# Designing a minibinder for a Planctomycetaceae dehydrogenase

The target is a dehydrogenase from Planctomycetaceae, or possibly one domain of it.

Target sequence: MSQLHKIRMAVIGVGALGRHHARILANMEGVDLIAVADPNAAQAQAVAEQHQTDWVTEYSEIIDQCDAVTLVAPTFLHHEIASNCLKQGKHILVEKPLTADVAQAQELIELALDHDCVLQVGHIERFNPAFELLCDSLTSVPRYLRAERLSPFPFRSLDIGVIHDLMIHDIELILHLTGTMPTKVEAFGSQIMGAHEDTVQARLQFPGGSIADITASRVNPEPRRSLSVWTSTENLTADLHTRQVSIQRPTHSMLTGPAMEDRMRAGEDVAELRTRVFGEFIETETIQASEEDALTAELLEFTNCVRNNTQPRVDGKAGLQAVQVADRVLESLQNNCINARLQAVKQKRVA

Starting binder sequence: MSLAKQIEGMSESEAVKYMAEDQKEYAEALDDYDYPTIRAMLADYVGEDLAERAYAIVLAFQLGEYSDEIDFNSSVRELYFAFKAQQES

Structure prediction before any mutation:
């Protein structure tokens, strides 16, 4: 008979996304989903009945019965609810963003440390199989990174701009790949549809000379989510929506044989060399990453970390650092807008 | 898990309104999640056979392809009838 302790868990917030937290946790080995919480009683009850669990309209009624919770509520509630859970020694996964501001995020990190709790942040792209395949395929330090996150205008989320709504996903991925904070941040962008930026290009420069270029737009006619990574020897590109990953790197024979320049200098036939490049000298590969559910992978990481008392791959520090860099991108953008206003004022007098 | 439980006892009008709000929430989730993840959610929501139809509505809503709320609700109503037919087979 297994003596393994089931983790007693609840889901706080069971709207369209939170109900899938409940679905996955209710079917997860080693988890006892004891309740769901939602101020909408009909919603909480329906989800609870579907998964043969209990429901409450106020999470505080059941928190003392839990070992861990997941929080799928509006951002403005994250700090209050997460603080209360952590102070009671409860492990928590908080959907992104961790909090509305850096000070609140720092407080949650300190509470998690003080109470020996796992704090995971729901940056789901870290569990995207295409991103994982890209990471697993790298053999050298990234030297240049390029990310694009483009969408048509969504007609929602107009109280924030694309840096914190879209770019933050790719910022977090890039921080993971580089393992460091940027030393310089430069940004340019446009405010087109309302009070916040709708398209932004940012350049991040890292210790050791690595560079990342990130584009986020909610005013692009076609959606795109891609991440390209160049090392000294490799070029990898992941389509983060379709999960296709392309990989280009030199073959063993290219690495151990004469450089292409030396072959050309020695008089080898260029037309013949050209036919051999992609295959004999540079291996090329396109892989469809696995179809596994990224939300399931995120929740498995959380529960495994709770069970083993280990740090999650996306901890509170990862969440804090992503927000800090996003804030620096926004600050750089705003400083550039100030300069453009001075130029626009001068041009207005000519008209 | 199942949309059947969520809309139990509702009139057609009530159920379509409920589903329309769900579709808008799935469109919001599409901003954060990739196709296979959303596809899995929709398969749980309306069943495997209707998941692609539900996804098409989510995507069209996200892309602003519906001319107005009546146009959007008409597509949701078609999904509702397909779902009800599925439940009765």
């Amino acid at each position: 008979m297994s003596q393994l302790h089931k983790i007693r868990m609840a889901v706080i917030g069971v709207g369209a996304l939170g109900r899938h937290h409940a679905r996955i946790l209710a079917n997860m080995e080693g988890v006892d989903l004891i309740a769901v919480a939602d101020p909408n009683a009909a919603q909480a009850q329906a989800v609870a009945e579907q998964h043969q669990t209990d429901w409450v309209t106020e999470y505080s009624e059941i928190i003392d019965q839990c070992d861990a919770v997941t929080l799928v509520a509006p951002t403005f509630l994250h700090h209050e609810i997460a603080s209360n859970c952590l102070k009671q020694g409860k492990h928590i996964l908080v959907e992104k963003p961790l909090t509305a501001d850096v000070a609140q995020a720092q407080e949650l990190i300190e509470l998690a440390l003080d109470h020996d709790c796992v704090l995971q942040v729901g940056h789901i792209e870290r569990f995207n199989p295409a991103f994982e395949l890209l990471c697993d395929s790298l053999t050298s330090v990234p030297r240049y990174l390029r990310a694009e996150r483009l969408s048509p205008f969504p007609f929602r989320s107009l109280d924030i701009g694309v840096i914190h709504d879209l770019m933050i996903h790719d910022i977090e991925l890039i921080l993971h790949l580089t393992g460091t904070m940027p030393t310089k941040v430069e940004a340019f962008g446009s405010q087109i549809m309302g009070a916040h930026e709708d398209t932004v290009q940012a350049r991040l420069q890292f210790p050791g000379g690595s560079i990342a270029d990130i584009t986020a737009s909610r005013v692009n006619p076609e959606p795109r989510r891609s991440l390209s990574v160049w090392t000294s020897t490799e070029n990898l590109t992941a389509d983060l929506h379709t999960r296709q990953v392309s990989i280009q790197r030199p073959t063993h024979s290219m690495l151990t044989g004469p450089a292409m320049e030396d072959r050309m200098r020695a008089g080898e036939d260029v037309a013949e060399l050209r036919t051999r490049v992609f295959g004999e000298f540079i291996e090329t590969e396109t892989i469809q990453a696995s179809e596994e559910d990224a939300l399931t992978a995120e929740l498995l990481e959380f529960t495994n970390c709770v069970r083993n008392n280990t740090q999650p791959r996306v901890d509170g520090k990862a969440g804090l650092q992503a927000v800090q860099v996003a804030d620096r991108v926004l600050e750089s953008l705003q400083n550039n807008c100030i300069n453009a206003r001075l130029q626009a004022v001068k041009q207005k007098r000519v008209a | 898990m199942s949309l059947a439980k969520q809309i139990e006892g509702m009139s057609e009008s009530e159920a379509v309104k409920y589903m329309a709000e769900d579709q808008k929430e799935y469109a919001e989730a599409l901003d954060d999640y990739d196709y296979p993840t959303i596809r899995a959610m929709l398969a749980d929501y309306v069943g495997e056979d209707l998941a692609e139809r539900a996804y098409a509505i989510v995507l069209a809503f996200q892309l602003g392809e519906y001319s107005d709320e009546i146009d959007f609700n008409s597509s949701v109503r078609e999904l509702y009838f397909a779902f009800k037919a599925q439940q009765e087979s």

Every structure and binding outcome here comes from a computed prediction of the interface, not from measurement.

1. What does L63V do in the binder's fourth helix, where Leu63 rests against target Pro152? Result: Predicted binding is about the same, and the starting design remains the incumbent. Val63 still meets target Pro152, which suggests that a smaller hydrophobic side chain is enough for this contact.

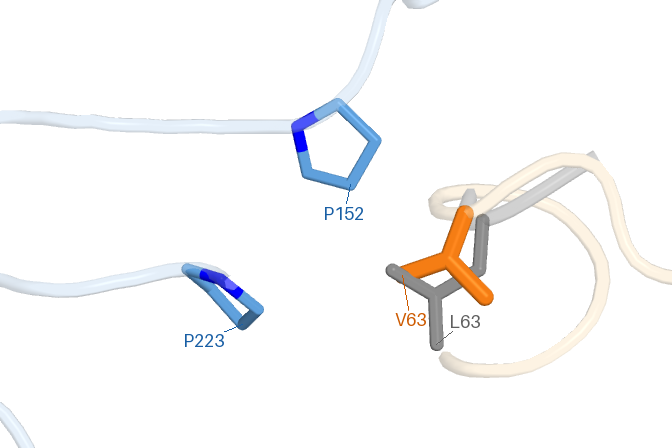
L63V near target Pro152 and Pro223, with the old side chain in gray, the new one in orange and target residues in blue. Dashes in these pictures mark polar contacts in a single prediction; the description keeps to bonds found in a majority of the models.

2. How does E28W+D34N+Y35Q fare? Binder Glu28, in helix 2, lies against target Arg156, and binder Tyr35, in helix 3, against target His241. In the loop between these helices, Asp34 touches target His241, hydrogen-bonds to Asn128 and forms a salt bridge with Arg243. Result: The variant underperforms by a wide margin in silico and is dropped. It has no reliably modelled position on the target. Losing the charge that pairs with Arg243 may contribute, but the three substitutions cannot be separated.

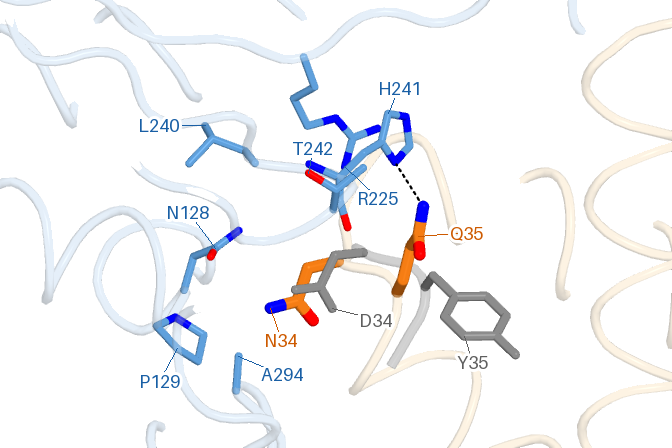
D34N and Y35Q near target Asn128, Arg225 and His241.

3. What about D34E alone, which lengthens the binder loop residue that contacts target Asn128, His241 and Arg243? Result: The modelled interaction gets much weaker, so Asp34 stays. No dependable complex emerges. Since glutamate keeps the negative charge, its extra methylene may be the difficulty, perhaps crowding the loop or misplacing the carboxylate.

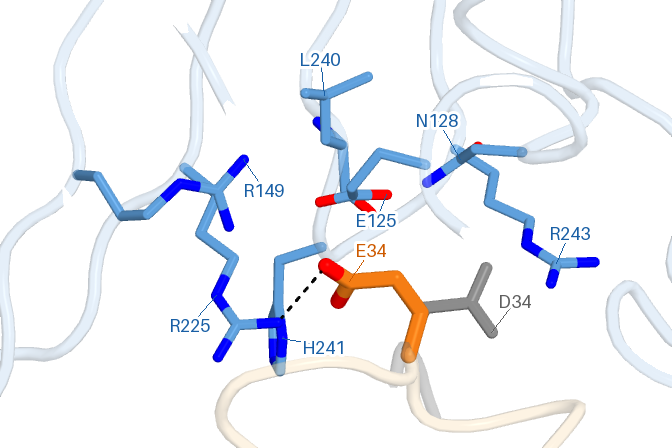
D34E among target Asn128, Arg225, His241 and Arg243.

4. What follows from A27W+E28A+P36Q+L63F? In binder helix 2, the Ala27 backbone hydrogen-bonds to target Arg156, which Glu28 also touches. Binder Pro36, in helix 3, meets target Arg243, and binder Leu63 meets target Pro152. Result: This design is predicted to bind worse and is set aside. Its placement is too uncertain to read contacts from, so the cause remains unknown.

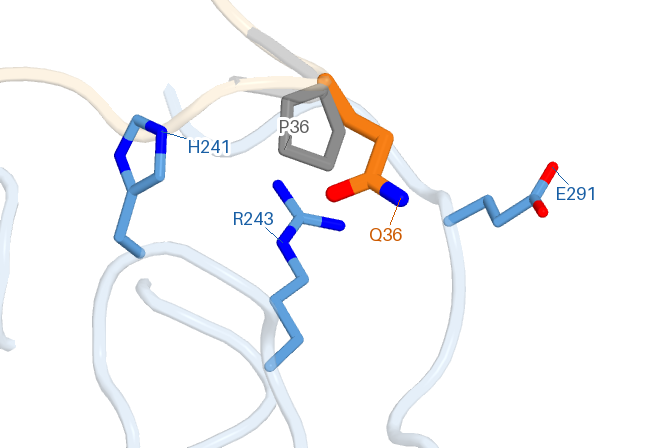
P36Q beside target His241, Arg243 and Glu291.

5. Does L30Q matter, given that Leu30 in binder helix 2 hydrogen-bonds to target Arg225 through its backbone? Result: It underperforms the incumbent in silico, and Leu30 is retained. The variant has no trustworthy docked arrangement. Glutamine offers the same backbone atoms, so the leucine side chain may help indirectly, by shaping the end of the helix.

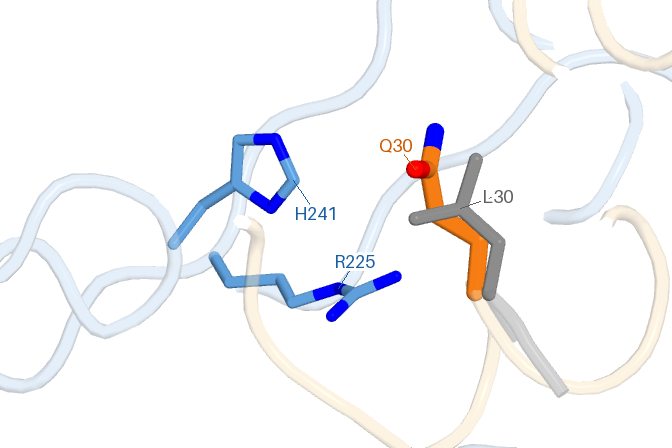
L30Q near target Arg225 and His241.

6. What happens with Q6L in binder helix 1, where Gln6 only grazes target Arg19, Gln43, Ala46 and Val47? Result: The modelled interaction gets much stronger, and this design becomes the incumbent. Leu6 settles against target Arg19, while target Gln50 gains a backbone hydrogen bond from binder Ser2 and a contact with binder Lys5. Leucine probably suits the nonpolar stem of the arginine and helps seat the whole helix.

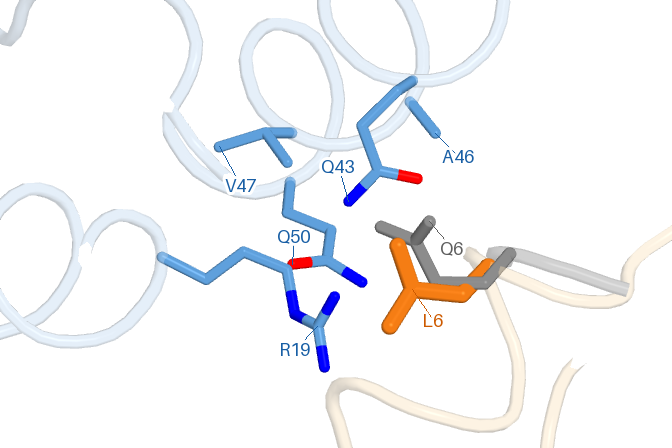
Q6L with target Arg19, Gln43, Ala46, Val47 and Gln50.

7. How does L63M, a flexible replacement for binder Leu63, suit the contact with target Pro152? Result: The two designs are roughly level in silico, so the incumbent stands. Met63 keeps the contact, as valine does, and the position appears tolerant of different aliphatic shapes.

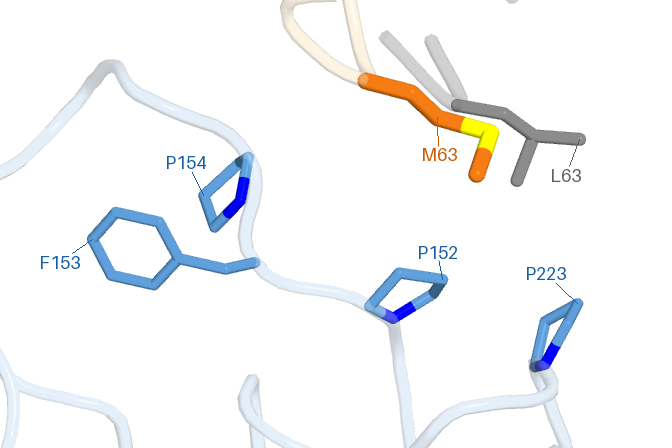
L63M near target Pro152, Phe153, Pro154 and Pro223.

8. What is the effect of Y45F, which removes the hydroxyl from a binder helix 3 residue that just brushes target Arg19? Result: Predicted binding is worse, and the substitution is not kept. Phe45 lies against Arg19, and new hydrogen bonds join binder Tyr26 to target Arg19 and binder Glu28 to target Ser157. However, binder Ser2 and Lys5 lose target Gln50, and Tyr26 loses target Ala16. A polar group at position 45 may help keep the surroundings of Arg19 favorably arranged.

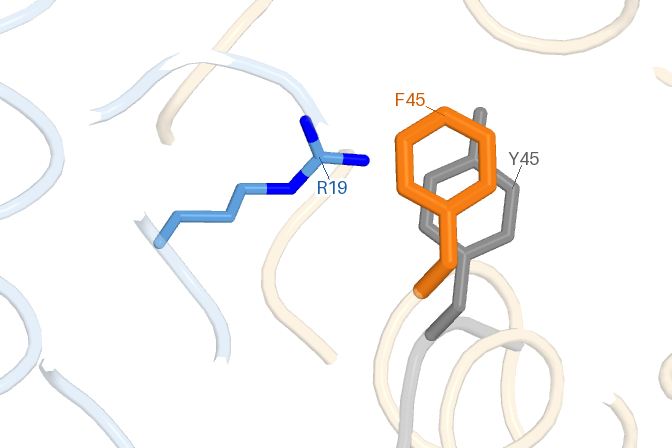
Y45F beside target Arg19.

9. What does E28Q+A29L+Q62Y bring? In the incumbent, Glu28 and Ala29 of helix 2 and Gln62 of helix 4 make no consistent contact with the target. Result: The combination outperforms the incumbent in silico and replaces it. Gln28 now meets target Arg156, Leu29 meets target Leu17, and Tyr62 lies against target Pro152 and Pro223. Binder Tyr26 gains a hydrogen bond to target Arg19 but stops packing against His20, binder Leu63 leaves Pro152, and binder Glu8 nears the like-charged target Glu49. The added nonpolar contact plausibly outweighs these costs, though no single substitution can take the credit.

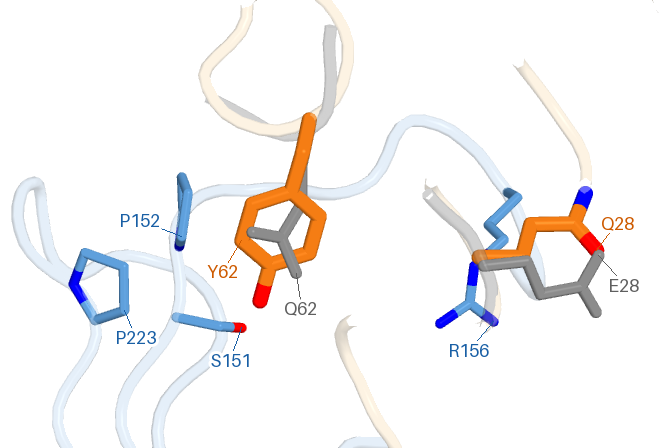
Q62Y and E28Q with target Ser151, Pro152, Arg156 and Pro223.

10. How does Y18T+D34H+T37Y+Y62R compare? Binder Tyr18, in helix 2, hydrogen-bonds to target Gln43, and binder Thr37, in helix 3, to target Arg243 and the Ala294 backbone. Binder Asp34 engages target His241 and Arg243, while Tyr62 covers the two target prolines. Result: The variant is predicted to bind far worse and is discarded. No reliable binding geometry is found. Several polar contacts and an aromatic one are put at risk together, and any of them could matter.

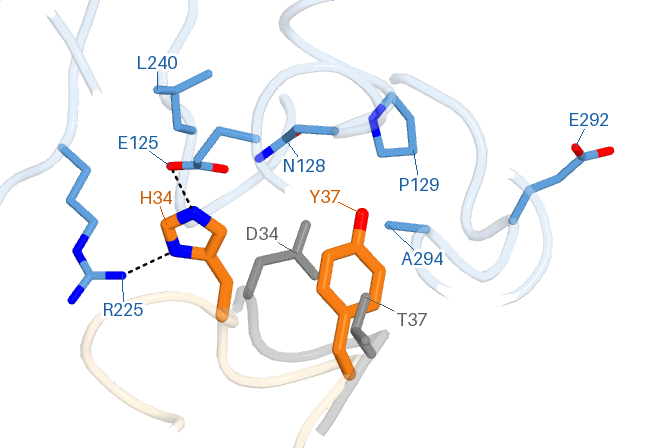
D34H and T37Y near target Asn128, Arg225, Glu292 and Ala294.

11. What comes of D34T+P36E+M41F+Y45D? Binder Asp34 touches target His241 and pairs with Arg243. Along binder helix 3, Pro36 contacts target Arg243, Met41 contacts target His20, and Tyr45 skims target Arg19. Result: The modelled interaction gets stronger, and all four substitutions carry forward. Thr34 makes only glancing contacts, while Glu36 takes over the salt bridge to Arg243, despite lying near target Glu291. Phe41 fits against target Leu17, His20 and Leu295, and Asp45 forms a salt bridge with Arg19. Binder Asp31 and Asp32 gain contacts with target Arg149 and Ile124 respectively, whereas binder Leu29 loses Leu17 and binder Glu25 loses its hydrogen bond to target Ala16. The relocated acid may explain why Asp34 can be spared here, but the individual contributions are unresolved.

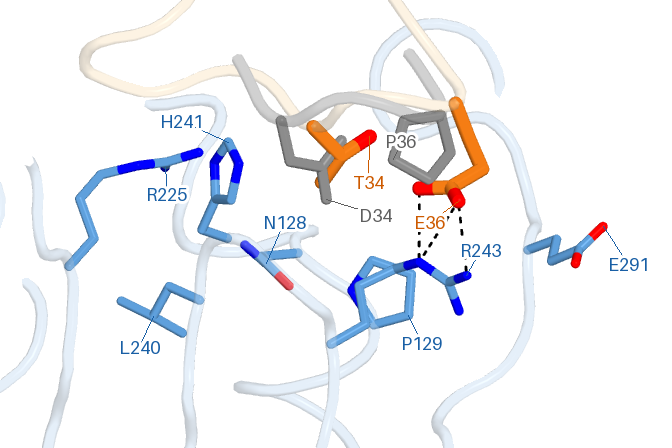
D34T and P36E near target Asn128, His241, Arg243 and Glu291.

12. What does Y18F change in binder helix 2, where Tyr18 both touches and hydrogen-bonds to target Gln43? Result: It underperforms in silico, so Tyr18 stays. Phe18 keeps the ring contact without the hydrogen bond, and binder Thr37 loses its bond to target Ala294. Binder Glu25 regains its bond to target Ala16, and binder Leu29 returns to target Leu17. The tyrosine hydroxyl seems to be worth more than these recovered contacts.

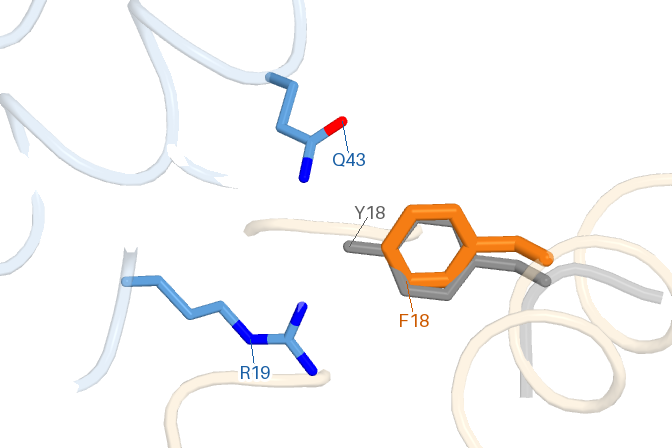
Y18F beside target Arg19 and Gln43.

13. How does L30F fare at the end of binder helix 2, where Leu30 now makes only slight contact with target Arg225? Result: Predicted binding is much worse, and the incumbent holds. Phe30 finds no lasting partner and the binder shifts, separating its Tyr26 from target Ala16 and its Asp32 from target Ile124. Together with L30Q, this suggests that leucine supports the local structure in a way that neither replacement reproduces.

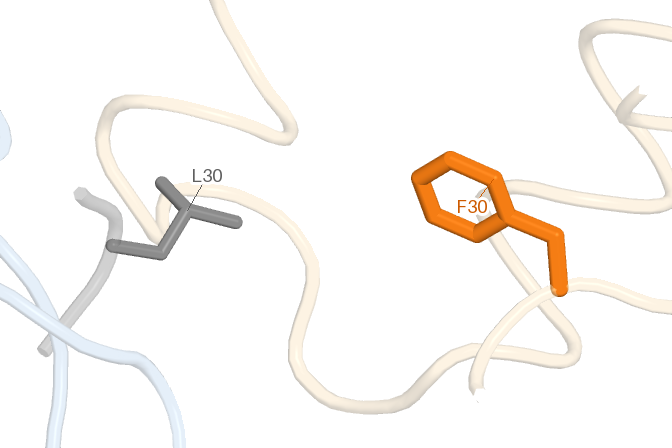
L30F, with the earlier binder overlaid on the variant's pose and no target residue near enough to draw.

14. What is the outcome of K5Y+S11T+K24A? In binder helix 1, Lys5 forms a salt bridge with target Glu49 and touches Gln50. Binder Ser11, in a loop, and Lys24, in helix 2, have no regular target partners. Result: The modelled interaction gets far weaker, and none of the three is kept. The new residues make no stable contacts, and the binder moves, losing its Asp32 contact with target Ile124 and its Thr37 bond to target Ala294. The missing salt bridge is a plausible cause, although K5Y is not tested alone.

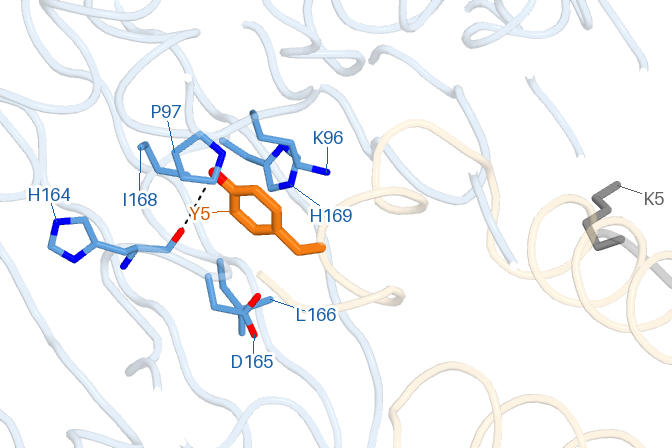
K5Y, with the earlier binder overlaid on the variant's pose, and target residues including Lys96, Asp165 and His169.

15. What does T37Q do in binder helix 3, where Thr37 hydrogen-bonds to target Asp293 and the Ala294 backbone? Result: The design is predicted to bind worse, so Thr37 remains. Gln37 keeps only the bond to Asp293. Packing is lost at target Ile124, Arg243 and Pro223, although contacts return at target Ala16, Leu17 and Pro152. The short threonine probably places its hydroxyl at a distance from the target backbone that the longer glutamine cannot match.

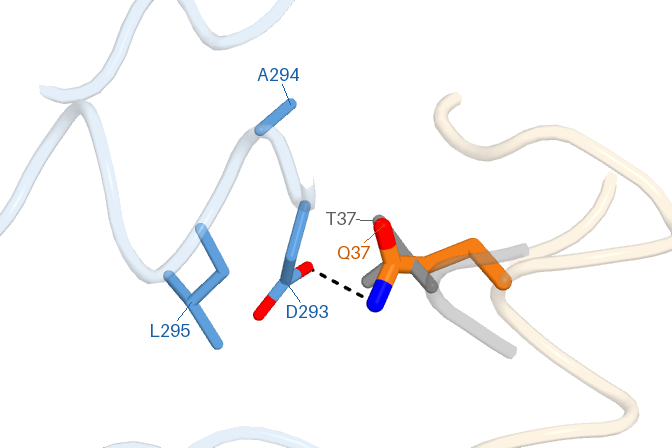
T37Q beside target Asp293, Ala294 and Leu295.

16. How does S2P+Q28M+Y33F perform? Binder Ser2, in helix 1, makes a backbone hydrogen bond to target Gln50, and binder Gln28 touches target Arg156. Binder loop residue Tyr33 rests on target Ile124 and bonds through its backbone to Arg225. Result: The variant underperforms in silico and is not adopted. Pro2 touches Gln50 without the hydrogen bond, Met28 keeps Arg156, and Phe33 adds target Leu17 to its partners. Despite gains elsewhere, binder Asp32 loses Ile124 and binder Thr37 loses target Ala294. The lost hydrogen bonds may matter, but the contacts do not single out one substitution.

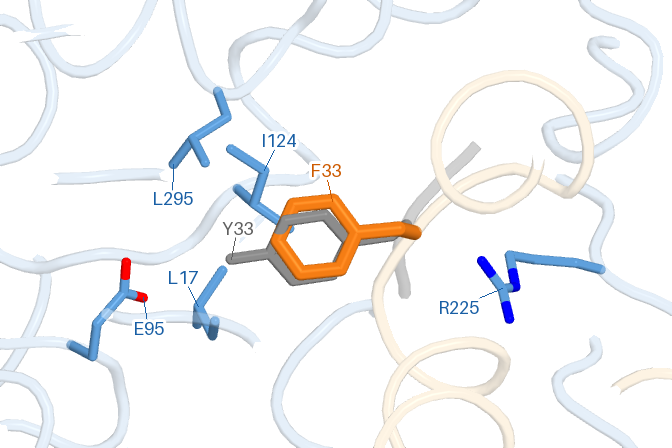
Y33F among target Leu17, Glu95, Ile124, Arg225 and Leu295.

The best design overall comes from round 11 and carries Q6L+E28Q+A29L+D34T+P36E+M41F+Y45D+Q62Y. It is predicted to bind far better than the starting design, and its interface is modelled with confidence.

Final binder sequence: MSLAKLIEGMSESEAVKYMAEDQKEYAQLLDDYTYETIRAFLADDVGEDLAERAYAIVLAFYLGEYSDEIDFNSSVRELYFAFKAQQES

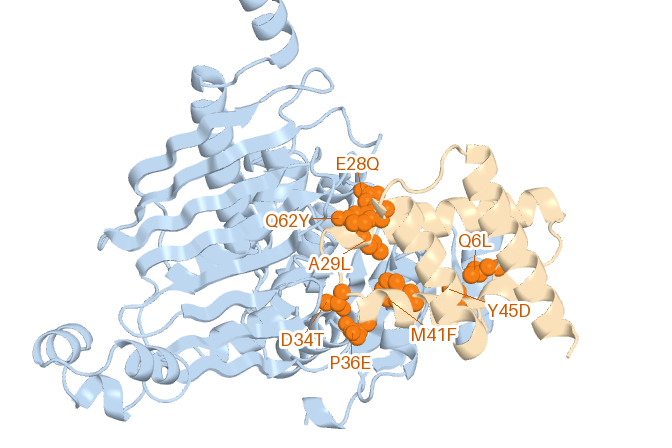
The whole final complex, with the target in pale blue, the binder in pale orange and side chains that differ from the start as orange spheres.

The predictions favor a binder that surrounds target Arg19 with both nonpolar and polar partners. Leucine at binder position 6 is the one gain traced to a single substitution, while binder Asp22 and Asp45 supply salt bridges and Tyr26 a hydrogen bond. The favored design also pairs binder Asp32, Glu36 and Asp44 with target Lys96, Arg243 and Arg23 respectively, and binder Lys5 with target Glu49.

Hydroxyl groups are preferred at binder Tyr18, facing target Gln43, and at binder Thr37, facing target Asp293 and Ala294. Aromatic rings provide packing, with binder Tyr33 on target Ile124, Phe41 on target Leu17, His20 and Leu295, and Tyr62 on target Ser151 and Pro223. The evidence for Glu36, Phe41, Asp45 and Tyr62 comes only from combined substitutions.

Elsewhere on the binder, the predictions favor leucine at 30 and a short side chain at 34, with an acid at 34 or 36 to meet target Arg243. Position 63 tolerates valine or methionine in the designs where they are tried. The substitutions to avoid, on this computed evidence, are glutamate at 34, glutamine or phenylalanine at 30, glutamine at 37, and phenylalanine at 18 or 45.